Mutating a minibinder against a Bacteroidales pyrophosphokinase

The target is 2-amino-4-hydroxy-6-hydroxymethyldihydropteridine pyrophosphokinase from Bacteroidales.

Target sequence: MAEVYVGLGTNLGDKEQNLRDAVQKIEEQIGKVVSLSAFYVTAPWGFASENSFLNAAACVDTDLSPLEVLRETQLIERELGRTKKSVDGVYSDRLIDIDLLLYDDLVLSVTSPSGAALNLPHPLMTERDFVMRPLAEIAPDVVHPVLGRTIKELISSSCRQ

Starting minibinder sequence: SEEELRRRLIKQIRTLYSLIIQLMEEAGLDASGMKKEKTETLDLVRRTKASPAILRAIILKLQALAQVEFVPWAEKMKRENQ

Computed backbone of the complex, before any changes:
């Protein structure tokens, strides 16, 4: 069993339902969701609007390999997103983003022969409050394997050190 | 503790081997030798209670194969197995 952290985000449709649907798919296709953060509103202009994101973080226990987890997250995104539709000239956007943040304490960056890019830890996670705040709620004591500091230490550091 | 550290490092070794085997299979390569190496290495490090330094050396070699060396190595193997 591996301990996997994922970030969830949605800004279209019924946002709360989208996150709940994603968690259900994760449990069906990836593994047991052992913790789920509250849902956080992230507004690009500093206020809630129709363009706001709803974000969460989840901890998943899985028997899947890192590449299998990545593939299942991408499959879930497609299953929950609108199918590509060109009949009316409108293609659906993704309803849900699922980002692989951590897979145990693995550090690696690889592109599979099929072109899937696997980057662990997620290279942008520490720069994104919409990732770090939900993650710190469920995993404050998890150590970022590159930076060597806990998630709660990273979120409380304002001095850029 | 050192025992907890060894356990985590061995888990990384297992995961990296599984990843490399998966990458080999996607590339159309025969992974049977790597599967045998996985089993033998995990048995050896467990039986000998390999030090964290030895375990980290194995991890570095597997990371290099998966990250930096895999694509050139896989392309070479395909050319030679024509």
């Amino acid at each position: 069993m591996a301990e996997v952290y994922v970030g969830l985000g949605t800004n279209l449709g019924d946002k709360e339902q989208n996150l709940r649907d994603a968690v259900q798919k994760i449990e069906e296709q990836i593994g047991k969701v052992v913790s789920l953060s509250a849902f956080y509103v992230t507004a690009p202009w500093g206020f809630a609007s129709e363009n706001s994101f709803l974000n969460a973080a989840a901890c998943v226990d899985t028997d899947l390999s890192p590449l299998e987890v990545l593939r299942e997250t991408q499959l879930i995104e497609r299953e929950l997103g609108r199918t590509k539709k060109s009949v009316d000239g409108v293609y659906s956007d993704r309803l849900i983003d699922i980002d692989l943040l951590l897979y145990d304490d693995l550090v690696l960056s690889v592109t599979s022969p099929s072109g899937a890019a696997l980057n662990l830890p997620h290279p942008l996670m520490t720069e994104r409050d919409f990732v770090m705040r939900p993650l710190a709620e469920i995993a404050p004591d998890v150590v970022h394997p590159v930076l060597g500091r806990t998630i709660k230490e990273l979120i409380s550091s304002s001095c850029r050190q | 503790s050192e025992e907890e550290l060894r356990r985590r490092l061995i888990k990384q070794i297992r995961t990296l081997y599984s990843l490399i085997i998966q990458l080999m299979e996607e590339a159309g390569l025969d992974a049977s030798g790597m599967k045998k190496e996985k089993t033998e290495t995990l048995d050896l490090v467990r039986r000998t209670k390999a030090s964290p330094a030895i375990l980290r050396a194995i991890i570095l070699k597997l990371q290099a194969l998966a990250q930096v060396e895999f694509v050139p190595w896989a392309e070479k193997m395909k050319r030679e197995n024509q």

All structures and outcomes here are computed predictions, untested by experiment.

Is the binder mutation G33E harmful or helpful to the complex?

Result: Neither; it is predicted to be roughly neutral. Position 33, in the binder's second helix, makes no lasting contact with the target as glycine or glutamate. The starting design remains the parent, the best design so far and the basis of the next mutant.

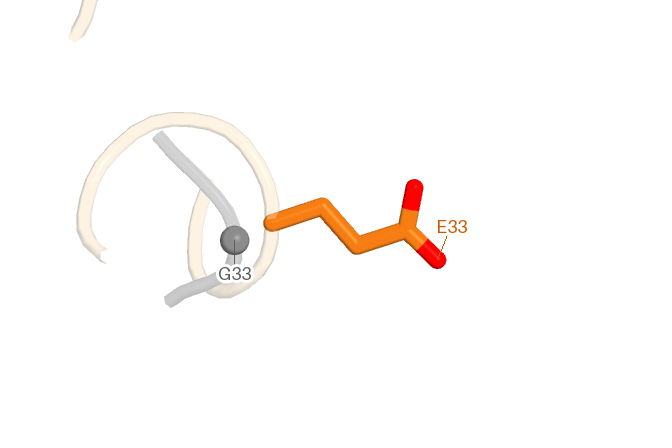
G33E, with no target residue near enough to draw; in close-ups the old side chain is gray, the new one orange and target residues blue. These views use one predicted model apiece and draw its polar contacts as dashes; the text goes by what most predictions agree on, which may be fewer bonds.

What is the expected effect of A66V on binding?

Result: Essentially none. In the third helix, the larger valine rests against the target's Val110, which alanine only grazes, but the binder's Gln67 loses its hydrogen bond to the backbone of target Val107. These changes may cancel, and the parent stays.

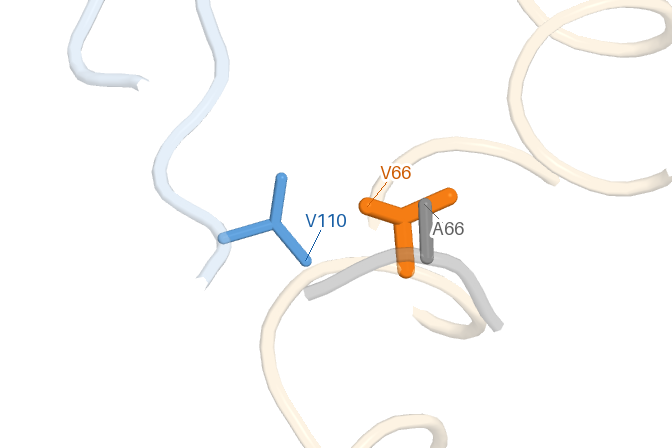
A66V beside target Val110.

Do R46E, Q63I and A64K together hurt binding?

Result: No, they are predicted to help, and this mutant becomes the parent. In the third helix, isoleucine gives up Gln63's hydrogen bond to the backbone of target Val107 and only brushes Val107 and Leu108. The binder's Gln67 moves its hydrogen bond along the target backbone from Val107 to Ser109. Positions 46 and 64 have no stable target contact before or after, so the contacts do not clearly explain the gain.

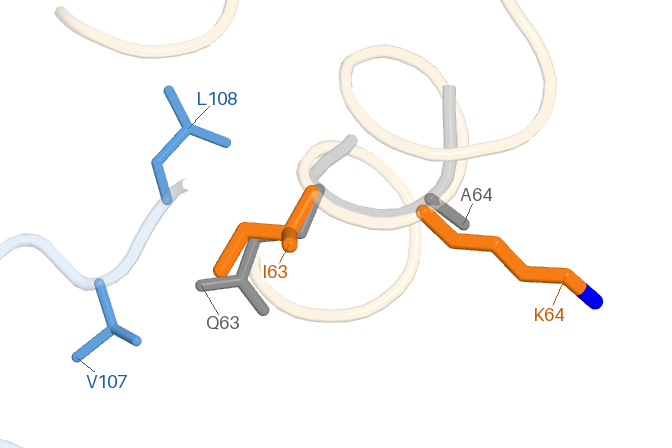
Q63I and A64K with target Val107 and Leu108.

What do L16K, Q22S and E26F do to affinity?

Result: They lower predicted affinity sharply, and the parent stays. All three lie in the first helix. Lys16 loses leucine's packing against target Leu106 and Leu108, and the short Ser22 loses the hydrogen bond to target Ser65. Phe26 trades a salt bridge with target Arg71 for packing on Leu67, Val110 and nearby residues, and the binder sits differently. The new packing apparently cannot repay the losses.

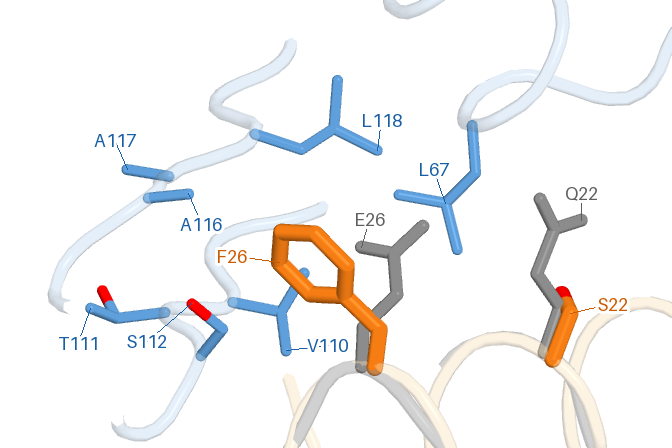
E26F and Q22S, with the old binder laid onto the new pose, near target Leu67, Val110 to Ser112 and Ala116 to Leu118.

True or false: the mutant with Q12M, L60A and P72A binds about as well as the parent?

Result: True, as modelled, so the parent is kept. In the first helix, Met12 loses glutamine's hydrogen bond to target Asp105 but lies against Asp105 and Leu106, which may compensate. Positions 60 and 72, in the third helix, have no steady target partner in either design.

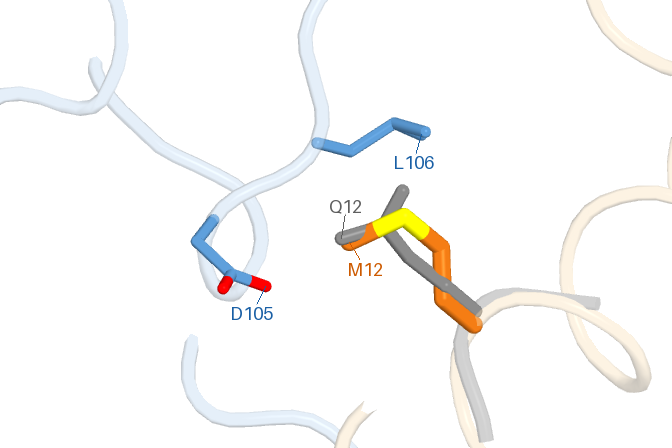
Q12M with target Asp105 and Leu106.

Is K78A harmful or helpful to the complex?

Result: Neither; predicted binding is about level. Late in the third helix, neither lysine nor alanine holds a contact with the target, so shortening the side chain removes no evident interaction. The parent is unchanged.

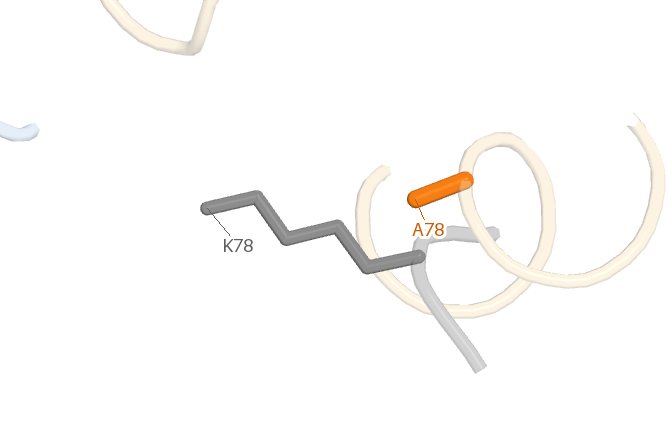
K78A, with no target residue close enough to show.

What effect should Q22E, E46R and I63R have on binding?

Result: They are expected to enhance it, and all are carried forward. Glu22 keeps the contacts with target Ser65 and Leu67 and adds a salt bridge to Arg71, despite the like charge of nearby Glu68. Arg63 lies against target Val107 and hydrogen-bonds to its backbone, while the restored Arg46 has no regular partner. The binder's Glu26 also gains a hydrogen bond to the backbone of target Ser114, and its Gln67 meets target Val110. These additions plausibly help, but no mutation can be credited alone.

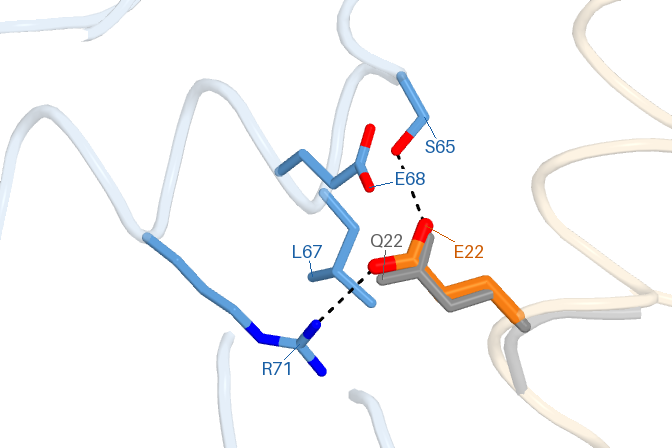
Q22E among target Ser65, Leu67, Glu68 and Arg71.

Do R8N, Q12W and L16G hurt binding?

Result: Yes, severely in the prediction, and they are discarded. In the parent, these first-helix residues hold a target loop and the adjoining strand: Arg8 forms a salt bridge with Asp105, Gln12 hydrogen-bonds to it, and Leu16 covers Leu106 and Leu108. The mutant cannot be placed reliably, so its contacts are unknown. Lost charge pairing, tryptophan's bulk and glycine's tendency to loosen helices could all contribute.

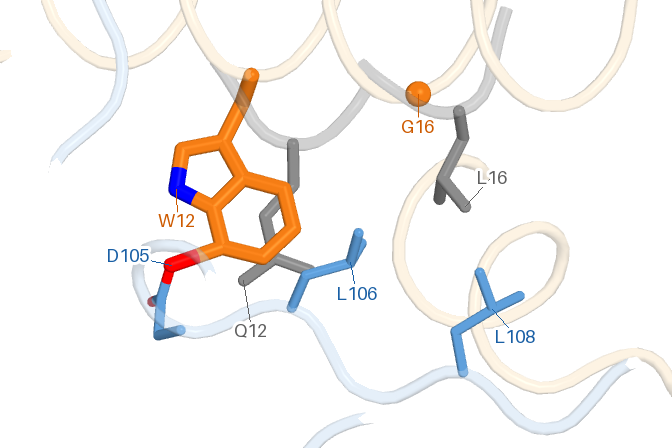
Q12W and L16G with target Asp105, Leu106 and Leu108.

What does P72V do to affinity?

Result: It raises predicted affinity, giving a new parent. Neither residue at 72 steadily touches the target, but contacts shift elsewhere. The binder's Gln12 and Gln67 gain hydrogen bonds to the backbones of target Asp105 and Thr111, respectively, while its Leu16 and Leu19 lose some packing. Replacing proline may reshape the third helix, yet the earlier mutant containing P72A is neutral, so proline removal may not be the whole explanation.

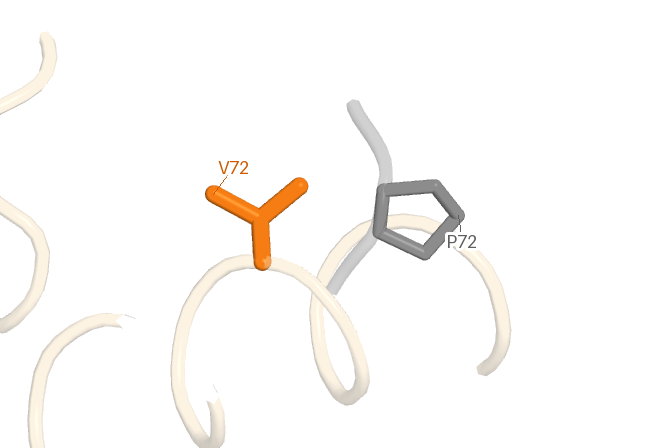
P72V, with the old binder laid onto the new pose and no target residue near enough to draw.

Could K78A boost binding in this parent?

Result: Yes, it is predicted to, and it is kept. Lysine and alanine both only skim target Ser114, so the effect is probably indirect. The binder's Leu23 and Val71 now pack against target Leu67 and Ser112, respectively, and its Gln67 moves its hydrogen bond from the backbone of target Thr111 to that of Ser109, while some other contacts lapse. The same mutation is neutral in an earlier parent: its value depends on the surrounding sequence.

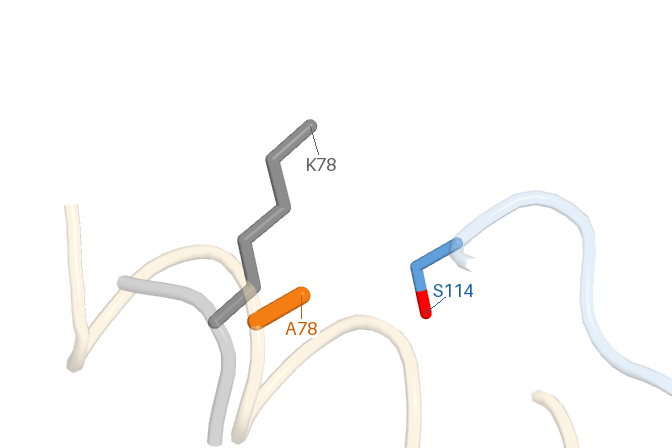
K78A beside target Ser114.

True or false: Q12E, R14E and R63Q leave binding about equal to the parent's?

Result: False; the mutant is predicted to bind worse and is dropped. Glu12 loses the hydrogen bond to target Asp105 and rests on Leu106 instead. Gln63 exchanges packing on target Val107 for a hydrogen bond to its backbone, and position 14, in the first helix, has no stable contact either way. Each mutation makes the binder more negative, which may suit the target's acidic Asp104 and Asp105 poorly.

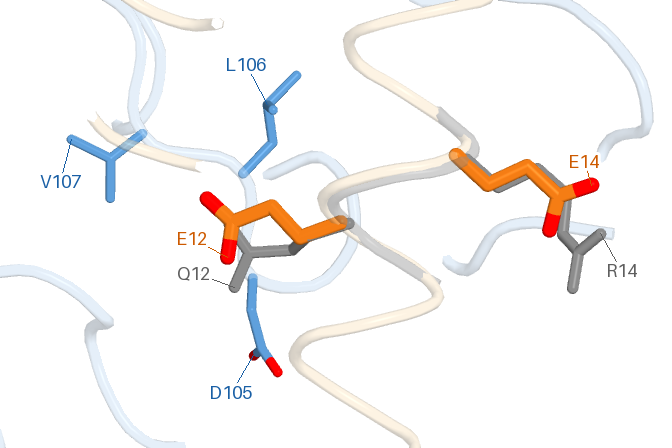
Q12E and R14E with target Asp105, Leu106 and Val107.

Are Q12M, L19Y and E75D harmful or helpful to the complex?

Result: Very harmful, by prediction, so the parent stays. In the first helix, Tyr19 packs against target Leu67, Leu108 and Leu118, which leucine scarcely reaches, while Met12 loses the hydrogen bond to target Asp105. In the third helix, Glu75 hydrogen-bonds to target Ser112 and Ser114 and lies against Pro113; aspartate, one carbon shorter, keeps none of this. Since an earlier mutant tolerates Q12M, lost reach at 75 is a likely cause, though tyrosine's bulk may also matter.

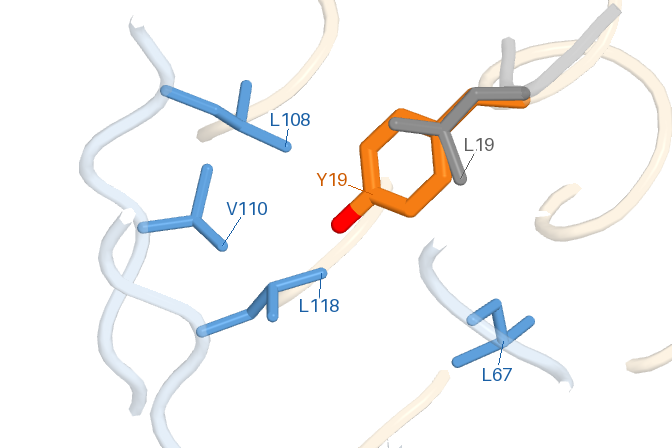
L19Y among target Leu67, Leu108, Val110 and Leu118.

What is the expected effect of E22Y, F70R and E75L?

Result: They are expected to diminish binding greatly and are not kept. No dependable pose emerges, so only the parent's contacts offer clues. Arginine puts a charge where the third helix's Phe70 covers the target's nonpolar Val110, Ala116, Ala117 and Leu118. Leucine cannot make Glu75's hydrogen bonds, and tyrosine may fit poorly where Glu22 bonds to target Ser65.

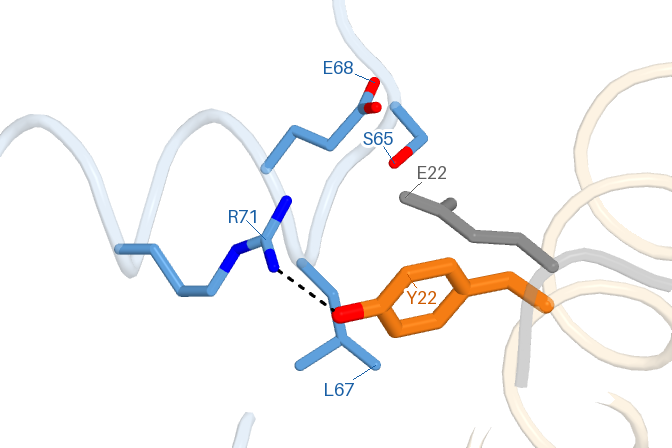
E22Y with target Ser65, Leu67, Glu68 and Arg71.

Do K11E, E26D and A78M hurt binding?

Result: Yes, predicted binding falls steeply, and the parent stands. In the first helix, Lys11 forms a salt bridge with target Asp104 and a hydrogen bond to the backbone of Met1; glutamate loses both. Asp26 preserves the salt bridge to target Arg71, and Met78 settles against target Ser114. The charge reversal at 11 is the likeliest cause, although it is not tested alone.

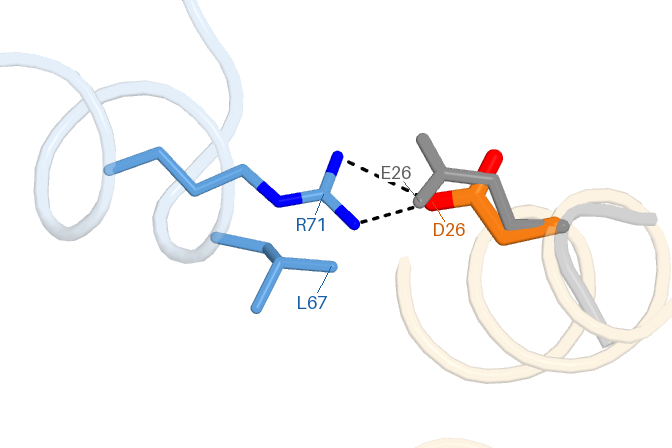
E26D with target Leu67 and Arg71.

Could R63F, V71Y and E75S boost binding?

Result: No, they are predicted to reduce it greatly, and the parent is retained. Phe63 lies against target Val107 as arginine does, but Tyr71 loses valine's contact with target Ser112, and Ser75 loses glutamate's hold on target Ser112 to Ser114. This again suggests that 75 needs both length and hydrogen bonding, though the other mutations may share the blame.

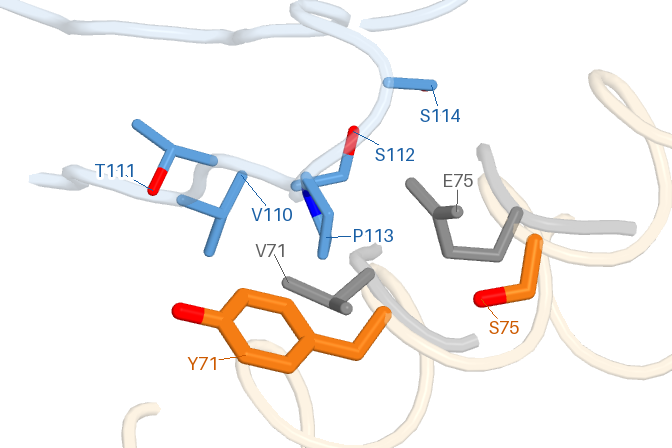
E75S and V71Y with target residues Val110 through Ser114.

The best design overall is the parent formed when K78A follows P72V. It differs from the start by Q22E, Q63R, A64K, P72V and K78A, and is predicted to bind far better, with a confidently modelled interface.

Final sequence: SEEELRRRLIKQIRTLYSLIIELMEEAGLDASGMKKEKTETLDLVRRTKASPAILRAIILKLRKLAQVEFVVWAEKMARENQ

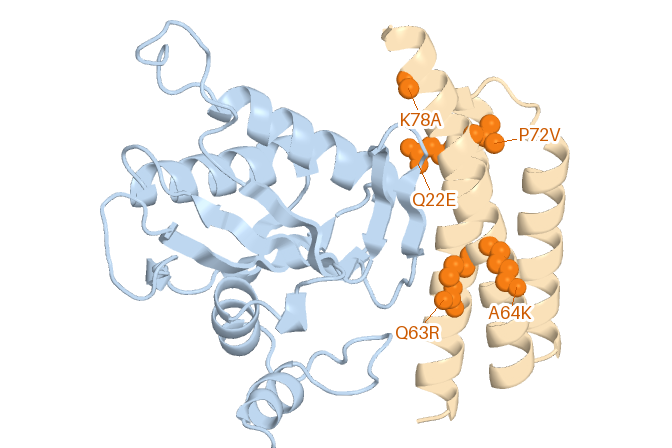
The final complex, with the target pale blue, the binder pale orange and side chains that differ from the start as orange spheres.

The predictions favor a binder that meets this target with its first and third helices. On the first, positive Arg8 and Lys11 and neutral, polar Gln12 suit the target's acidic loop at Asp104 and Asp105. The binder's Thr15, Leu16 and Leu23 supply nonpolar surface for target Pro66, Leu106 and Leu67. Its Glu22 offers a hydrogen bond partner to target Ser65, and its Glu26 a negative charge to target Arg71.

On the third helix, the favored design has a long Arg63 against target Val107, Gln67 bonding to the target's strand backbone, aromatic Phe70 over the patch around target Val110, compact Val71 against target Ser112, and Trp73 on target Leu67. A full-length glutamate at 75 reaches target Ser112 and Ser114. The binder's Val72 and Ala78 appear to help indirectly, the latter only in some backgrounds.

The predictions disfavor mutants that put negative charge by the acidic loop, strip hydrophobic side chains from binder positions 16 or 70, or replace Glu75, though each warning rests on combined mutations. Added aromatic packing does not rescue mutants that give up established polar contacts.